Stepwise mutation of a nanobody against an HTH gntR-type domain-containing protein

The nanobody covered a largely helical surface of an HTH gntR-type domain-containing protein, where small alanines lay among aromatic and charged side chains. All structures and binding effects described here were computed and would need confirmation by experiment.

Target sequence: MSALDTALHGLRALIADGALRPGDRLPSEGELCERLGVSRGSLREAIRMLAALGVLDTRHGSGSYVSELRAADLIGSLSLTVGLLPMAGVLELTELRRVLEPHAAALAAARIDDETVEALDRVLDEIEATTDFEAQSRLDHEFHMAISGVAGNEALTSLIDVLRSRSRAYRISDPEDAAELKVHSDAGHRAILRGLAAADPVAASAAASAHVAYTEYWVRRYSGLED

Starting nanobody sequence: QVQLQESGGGLVQAGGSLRLSCAASGRPFIIELMGWYRQAPGKERELVATIYSGGITYYADSVRGRFTIARDNAKNTVYLQMNSLNPEDTAVYYCNAFVQDLDTGRYGPYWGQGTQVTVSS

The two are predicted to dock like this:
Amino acid sequence: MSALDTALHGLRALIADGALRPGDRLPSEGELCERLGVSRGSLREAIRMLAALGVLDTRHGSGSYVSELRAADLIGSLSLTVGLLPMAGVLELTELRRVLEPHAAALAAARIDDETVEALDRVLDEIEATTDFEAQSRLDHEFHMAISGVAGNEALTSLIDVLRSRSRAYRISDPEDAAELKVHSDAGHRAILRGLAAADPVAASAAASAHVAYTEYWVRRYSGLED
Amino acid sequence: QVQLQESGGGLVQAGGSLRLSCAASGRPFIIELMGWYRQAPGKERELVATIYSGGITYYADSVRGRFTIARDNAKNTVYLQMNSLNPEDTAVYYCNAFVQDLDTGRYGPYWGQGTQVTVSS
Repeated sequence: MSALDTALHGLRALIADGALRPGDRLPSEGELCERLGVSRGSLREAIRMLAALGVLDTRHGSGSYVSELRAADLIGSLSLTVGLLPMAGVLELTELRRVLEPHAAALAAARIDDETVEALDRVLDEIEATTDFEAQSRLDHEFHMAISGVAGNEALTSLIDVLRSRSRAYRISDPEDAAELKVHSDAGHRAILRGLAAADPVAASAAASAHVAYTEYWVRRYSGLED
Repeated sequence: QVQLQESGGGLVQAGGSLRLSCAASGRPFIIELMGWYRQAPGKERELVATIYSGGITYYADSVRGRFTIARDNAKNTVYLQMNSLNPEDTAVYYCNAFVQDLDTGRYGPYWGQGTQVTVSS
């Protein structure tokens, strides 16, 4: 076992055993090096790796802390690596979205209030009125994340955010295809919102499923993977 | 392969009604949504109405309140009831289905051949 592996397993064990609790500040580097039998270099590398995984939170000038260790924190750490996926990988993530986003929409339909429906309606008005790609992408994300947020499961919301992050970077350059996608996307958004407004989980789920499936169709078409 | 069979087009006087139908058949598939588009001479094809597998409907503003889309799941058939027709409704109407092909797992649109609707003044 490498010195790095020893530091990683040692820090993980301290957290798993309860010696370090969520929110706790880590002991000094000197103390940890002594306790774990590792160099400062190996310890710092292990701390950086655990921070990248959402296990530790390194604060400038304040040291390192155990994160709150919520599922959302750990899942959210994946967002950097998902952005590196080639388009075949994006299609795989879209399959997961077809399972998760309809479920989030169904939960949201059971829980959403009129104020939130009205807020989502205004977001859709802005999406439909906007021709700027970056603004449309940001508003589209806001719409879908607000829905998953109503579902009340932070892990689900974080996972959907991660899965959507790579496809947000994708854009269609052909004006005719971009216009066609926009018509369908705008209609799909309105169908989802009607299911939510009706408090109808089945309808909301079906609309969300169709919307993600339509996204998959365009991704495949523009990736060169469609015949 | 999925095939869409349209019927019900024709000539009608302004204020009249028509009912279009479209049946989907072929290899095993799952239909996410079905709907109707139209294309008038010299114009771009536009979405008219859509019905999702869960029953939610969407209508273009130009037809809302006059057109009704309905689905017979047992027959994989969608209907478009068109009431209070006016000459601006004159177009070729195309059935569309967005389906998952169960042999490949892929999603895609399928289109009918189109049926002419002509509304005389």

Residues were numbered sequentially along each chain, without an antibody numbering scheme. Each step mutated the template, meaning the best design so far, and was compared with it.

In step 1, predicted affinity decreased following Y107D in CDR3. The tyrosine had hydrogen-bonded to target R98 and packed against R98 and A213. Aspartate formed a salt bridge with R98, as did binder E32, but it gave up the packing and lay near the like-charged target E216. The new ion pairs apparently did not make up for the ring.

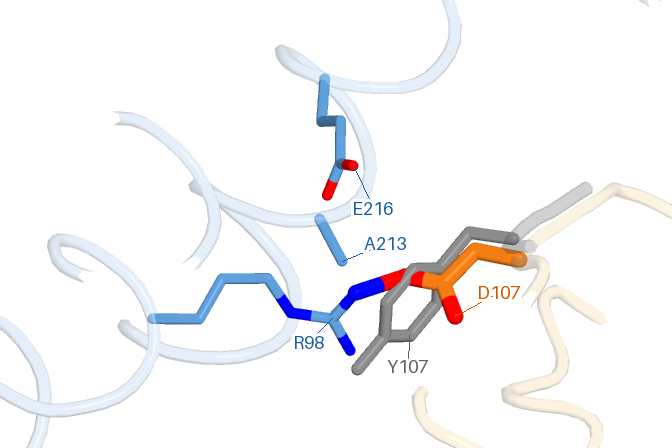
Y107D beside target R98, A213 and E216, with the old side chain in gray, the new one in orange and target residues in blue. The close-ups each come from a single predicted structure, whose polar contacts are dashed; only those that persist from model to model count as bonds in the text.

In step 2, R106Y in CDR3 lowered the predicted affinity. The arginine had rested against target R220 despite their shared charge. The tyrosine variant could not be placed reliably, so its contacts offered no explanation.

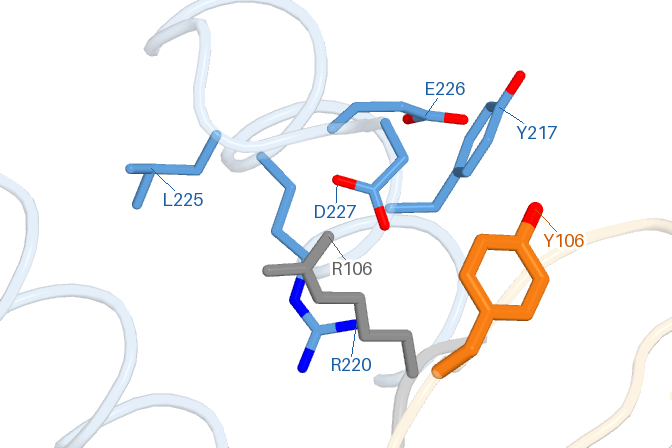
R106Y with target Y217, R220, E226 and D227.

In step 3, with L33F in CDR1, the target was predicted to be engaged better. Leucine had only grazed target A210, whereas phenylalanine packed against H184 and Y214. The larger ring probably filled space beside these aromatic residues, outweighing a lost contact between binder Y52 and target A207. This design became the template.

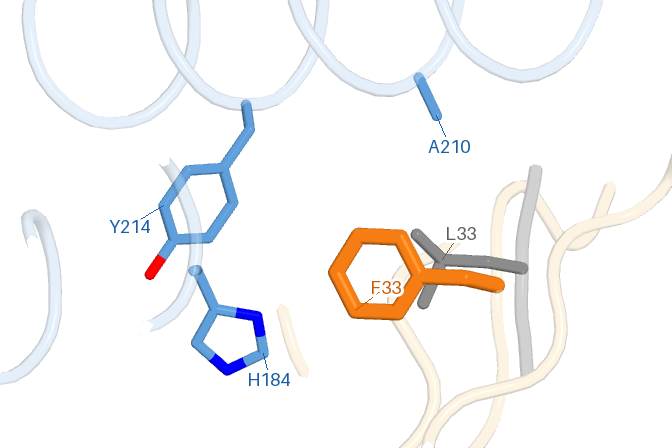
L33F with target H184, A210 and Y214.

In step 4, Y58F+R106D was predicted to make binding weaker. Binder position 58, in CDR2, packed on target A187 with either ring. In this template R106 lay against target R220 and formed a salt bridge with D227; aspartate lost the bridge and scarcely reached R220. Binder Y107 also lost a contact with target E216. These changes pointed toward R106D, although neither mutation was tested alone.

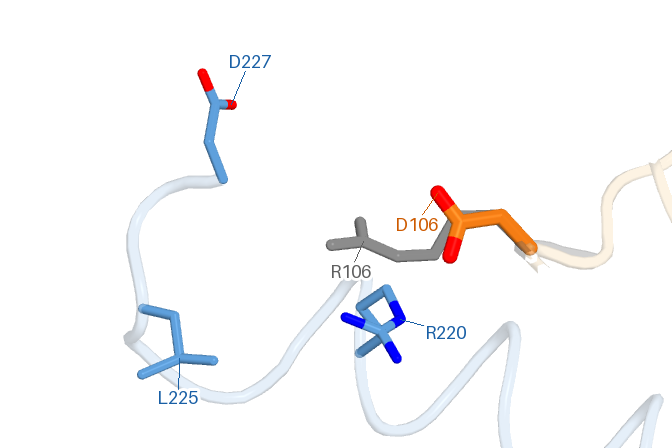
R106D with target R220, L225 and D227.

In step 5, swapping in F98I in CDR3 gave a far weaker binder in the prediction. The phenylalanine had packed against target A213, Y214 and Y217. No dependable binding position emerged for the variant, but a shorter, branched side chain plausibly could not span this patch.

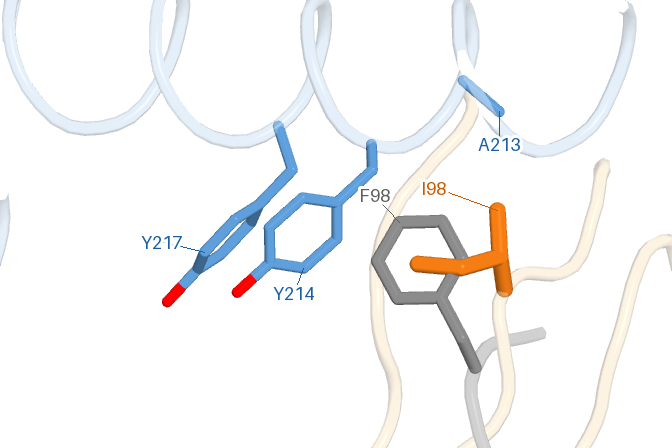
F98I with target A213, Y214 and Y217.

In step 6, computed affinity fell following Y107K+P109L in CDR3. Lysine kept the contact with target A213, but lost the tyrosine's hydrogen bond to R98 and its packing on R98 and E216, and brought a positive charge near R98. Leucine packed on target Y217 as proline had. Elsewhere, binder R45 gained a salt bridge with target E180, while binder E32 and R106 stopped packing on target A210 and R220, respectively. The lysine seemed the likelier cause, but this step could not separate the two mutations.

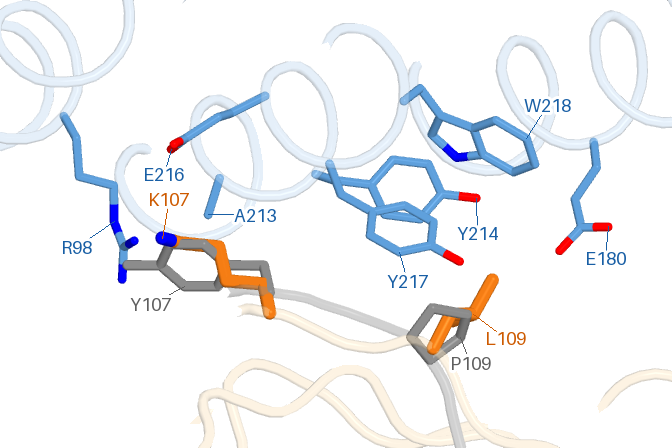
Y107K+P109L with target residues including R98, A213, E216 and Y217.

In step 7, I30S+Y107F raised the predicted affinity. Binder position 30, in CDR1, made no persistent target contact before or after. Phenylalanine at 107 retained the packing on target R98, A213 and E216 without the hydrogen bond, suggesting that the hydroxyl was dispensable. The contacts did not explain the gain, and neither mutation could be credited alone. Both were carried into the new template.

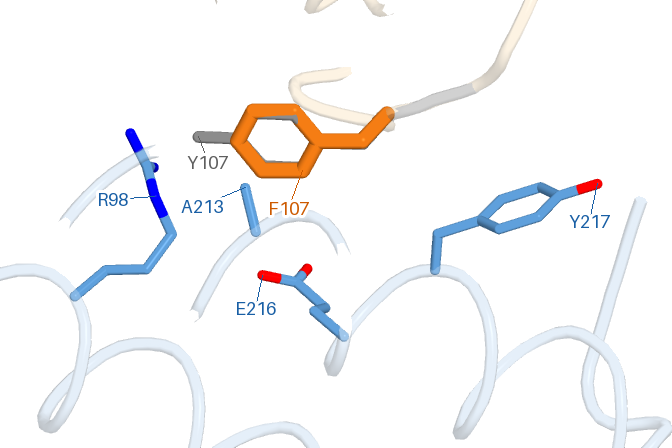
Y107F with target R98, A213, E216 and Y217.

In step 8, with G108A in CDR3, the target was engaged about as well as by the template in the model. Both residues merely brushed target Y217, so the added methyl group appeared to find little to pack against. The template was kept.

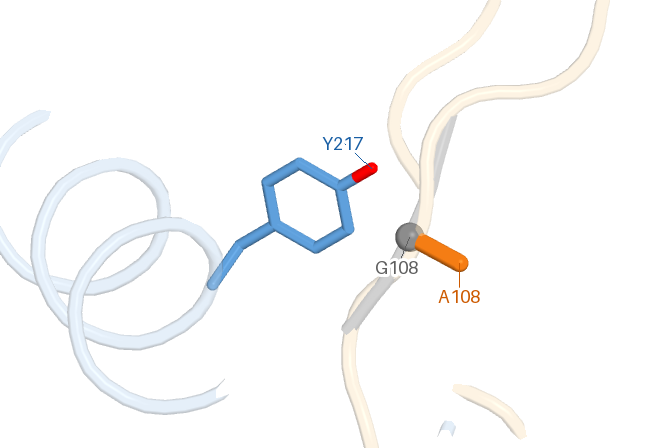
G108A with target Y217.

In step 9, D103E in CDR3 was predicted to make little difference to binding. Neither acidic side chain held a contact with the target. Binder E32 lost its packing on target A210 at no evident cost, and the mutation was not retained.

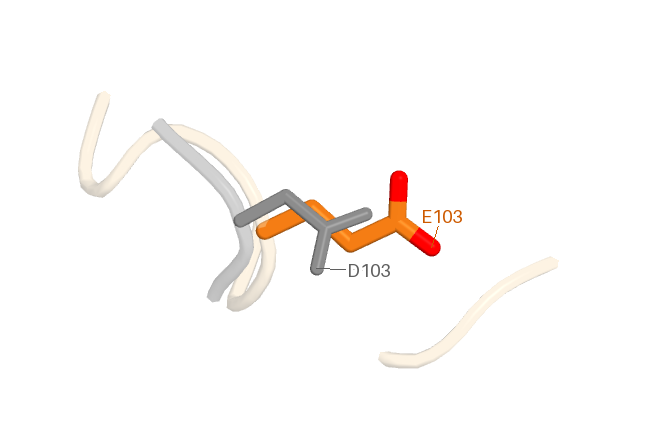
D103E, with no target residue close enough to be drawn.

In step 10, swapping in S53A in CDR2 left predicted binding much like that of the template. Serine and alanine each made only marginal contact with target A206, so the hydroxyl seemed to contribute little. Serine was kept.

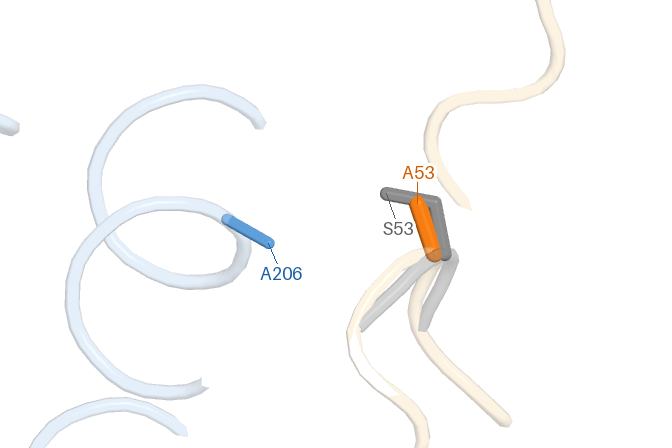
S53A with target A206.

In step 11, predicted affinity was roughly maintained following G108R. Arginine skimmed target Y217 and D227 without forming a salt bridge. Together with G108A, this suggested a tolerant position at the edge of the interface, and the template again stayed unchanged.

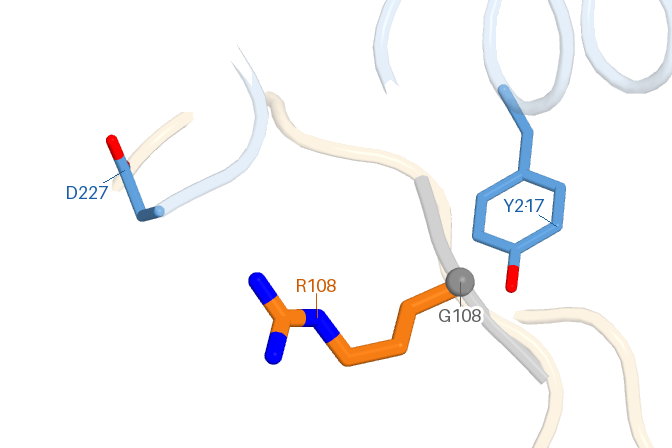
G108R with target Y217 and D227.

In step 12, F107R reduced the computed affinity. Arginine still packed on target R98 and A213, but lost the contact with E216 and placed like charge beside R98. Binder E32 also lost its packing on target A210. With R98 on one side and E216 on the other, this site probably suited a neutral ring better than either charge, consistent with the aspartate and lysine variants.

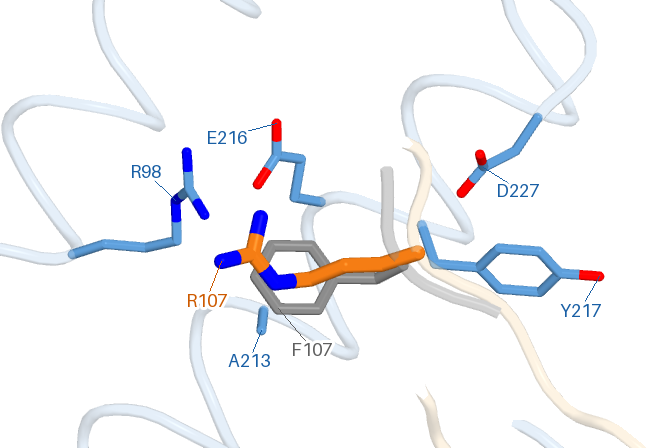
F107R with target residues including R98, A213 and E216.

In step 13, with F33Q in place, the target was predicted to be engaged less well. Glutamine hydrogen-bonded to target H184 but gave up the ring's packing on H184 and Y214. Packing of binder Y37 on H184 and of binder E32 on target A210 also disappeared. As with the original leucine, the result suggested that this position benefited from a broad aromatic face.

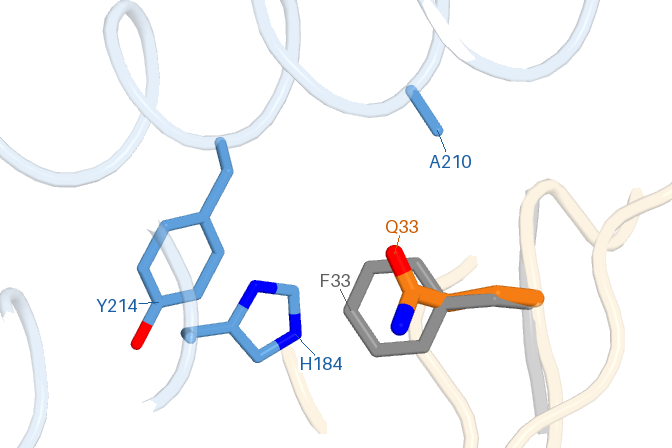
F33Q with target H184, A210 and Y214.

In step 14, Y52W in CDR2 was predicted to weaken binding. Tyrosine had packed on target A191 and A210 and hydrogen-bonded to the backbone of G188. Tryptophan extended the packing to A187 and G188 but lost that bond, and binder E32 again lost its packing on A210. The extra bulk apparently did not compensate for a well-placed hydroxyl.

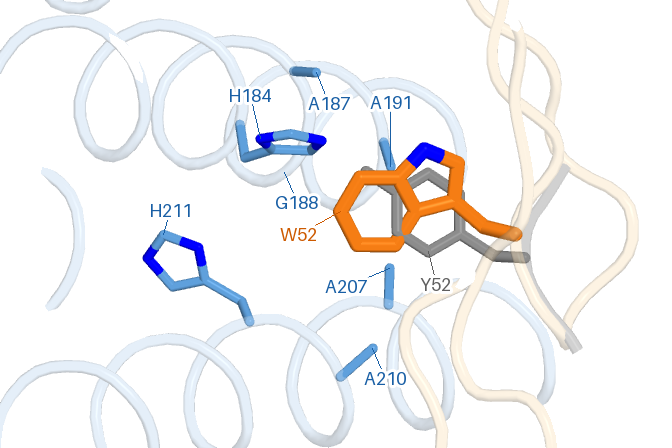
Y52W with target residues including A187, G188, A191 and A210.

In step 15, swapping in P109L alone gave a design predicted to bind about like the template, and it was not adopted. Leucine preserved the packing on target Y217, while binder E32 lost its packing on A210. Although the template had changed since step 6, this result supported Y107K as the source of the loss there.

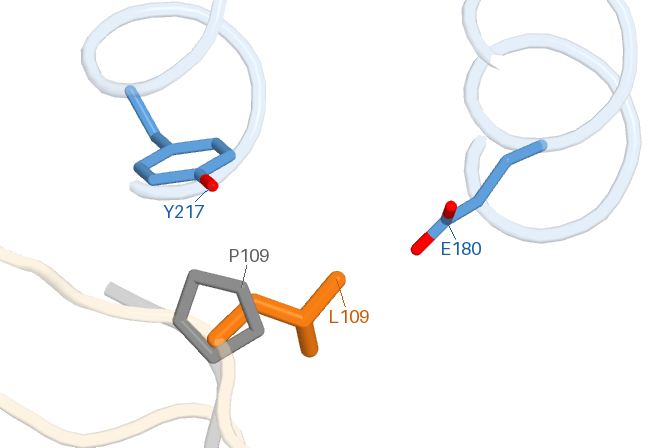
P109L with target E180 and Y217.

The best design overall was that of step 7, carrying I30S+L33F+Y107F. It was predicted to bind far better than the starting nanobody, with moderate confidence in the modelled interface.

Final nanobody sequence: QVQLQESGGGLVQAGGSLRLSCAASGRPFSIEFMGWYRQAPGKERELVATIYSGGITYYADSVRGRFTIARDNAKNTVYLQMNSLNPEDTAVYYCNAFVQDLDTGRFGPYWGQGTQVTVSS

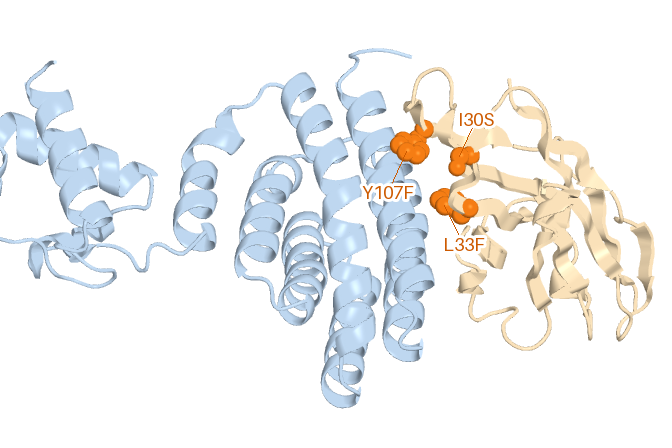
The final complex, with the target in pale blue, the binder in pale orange and side chains that differ from the start as orange spheres.

Overall, the predictions favored aromatic side chains at four binder positions: F33 against target H184 and Y214, F98 across A213, Y214 and Y217, a neutral ring at 107 against R98, A213 and E216, and Y52 over A191 and A210 with its hydrogen bond to the G188 backbone. They also favored keeping binder R106, which lay against target R220 and, in the final model, paired with E226. Further contacts came from binder Y37 on target H184, L47 on V183, I56 on A191, R194 and A203, T57 on R194, and Y58 on A187 and R190, although none was tested individually. Binder positions 53, 103, 108 and 109 tolerated the mutations tried without predicted gain. The predictions argued against a charge at 107, a non-aromatic residue at 33 or 98, and tryptophan at 52, and a new hydrogen bond or salt bridge did not make up for lost ring packing.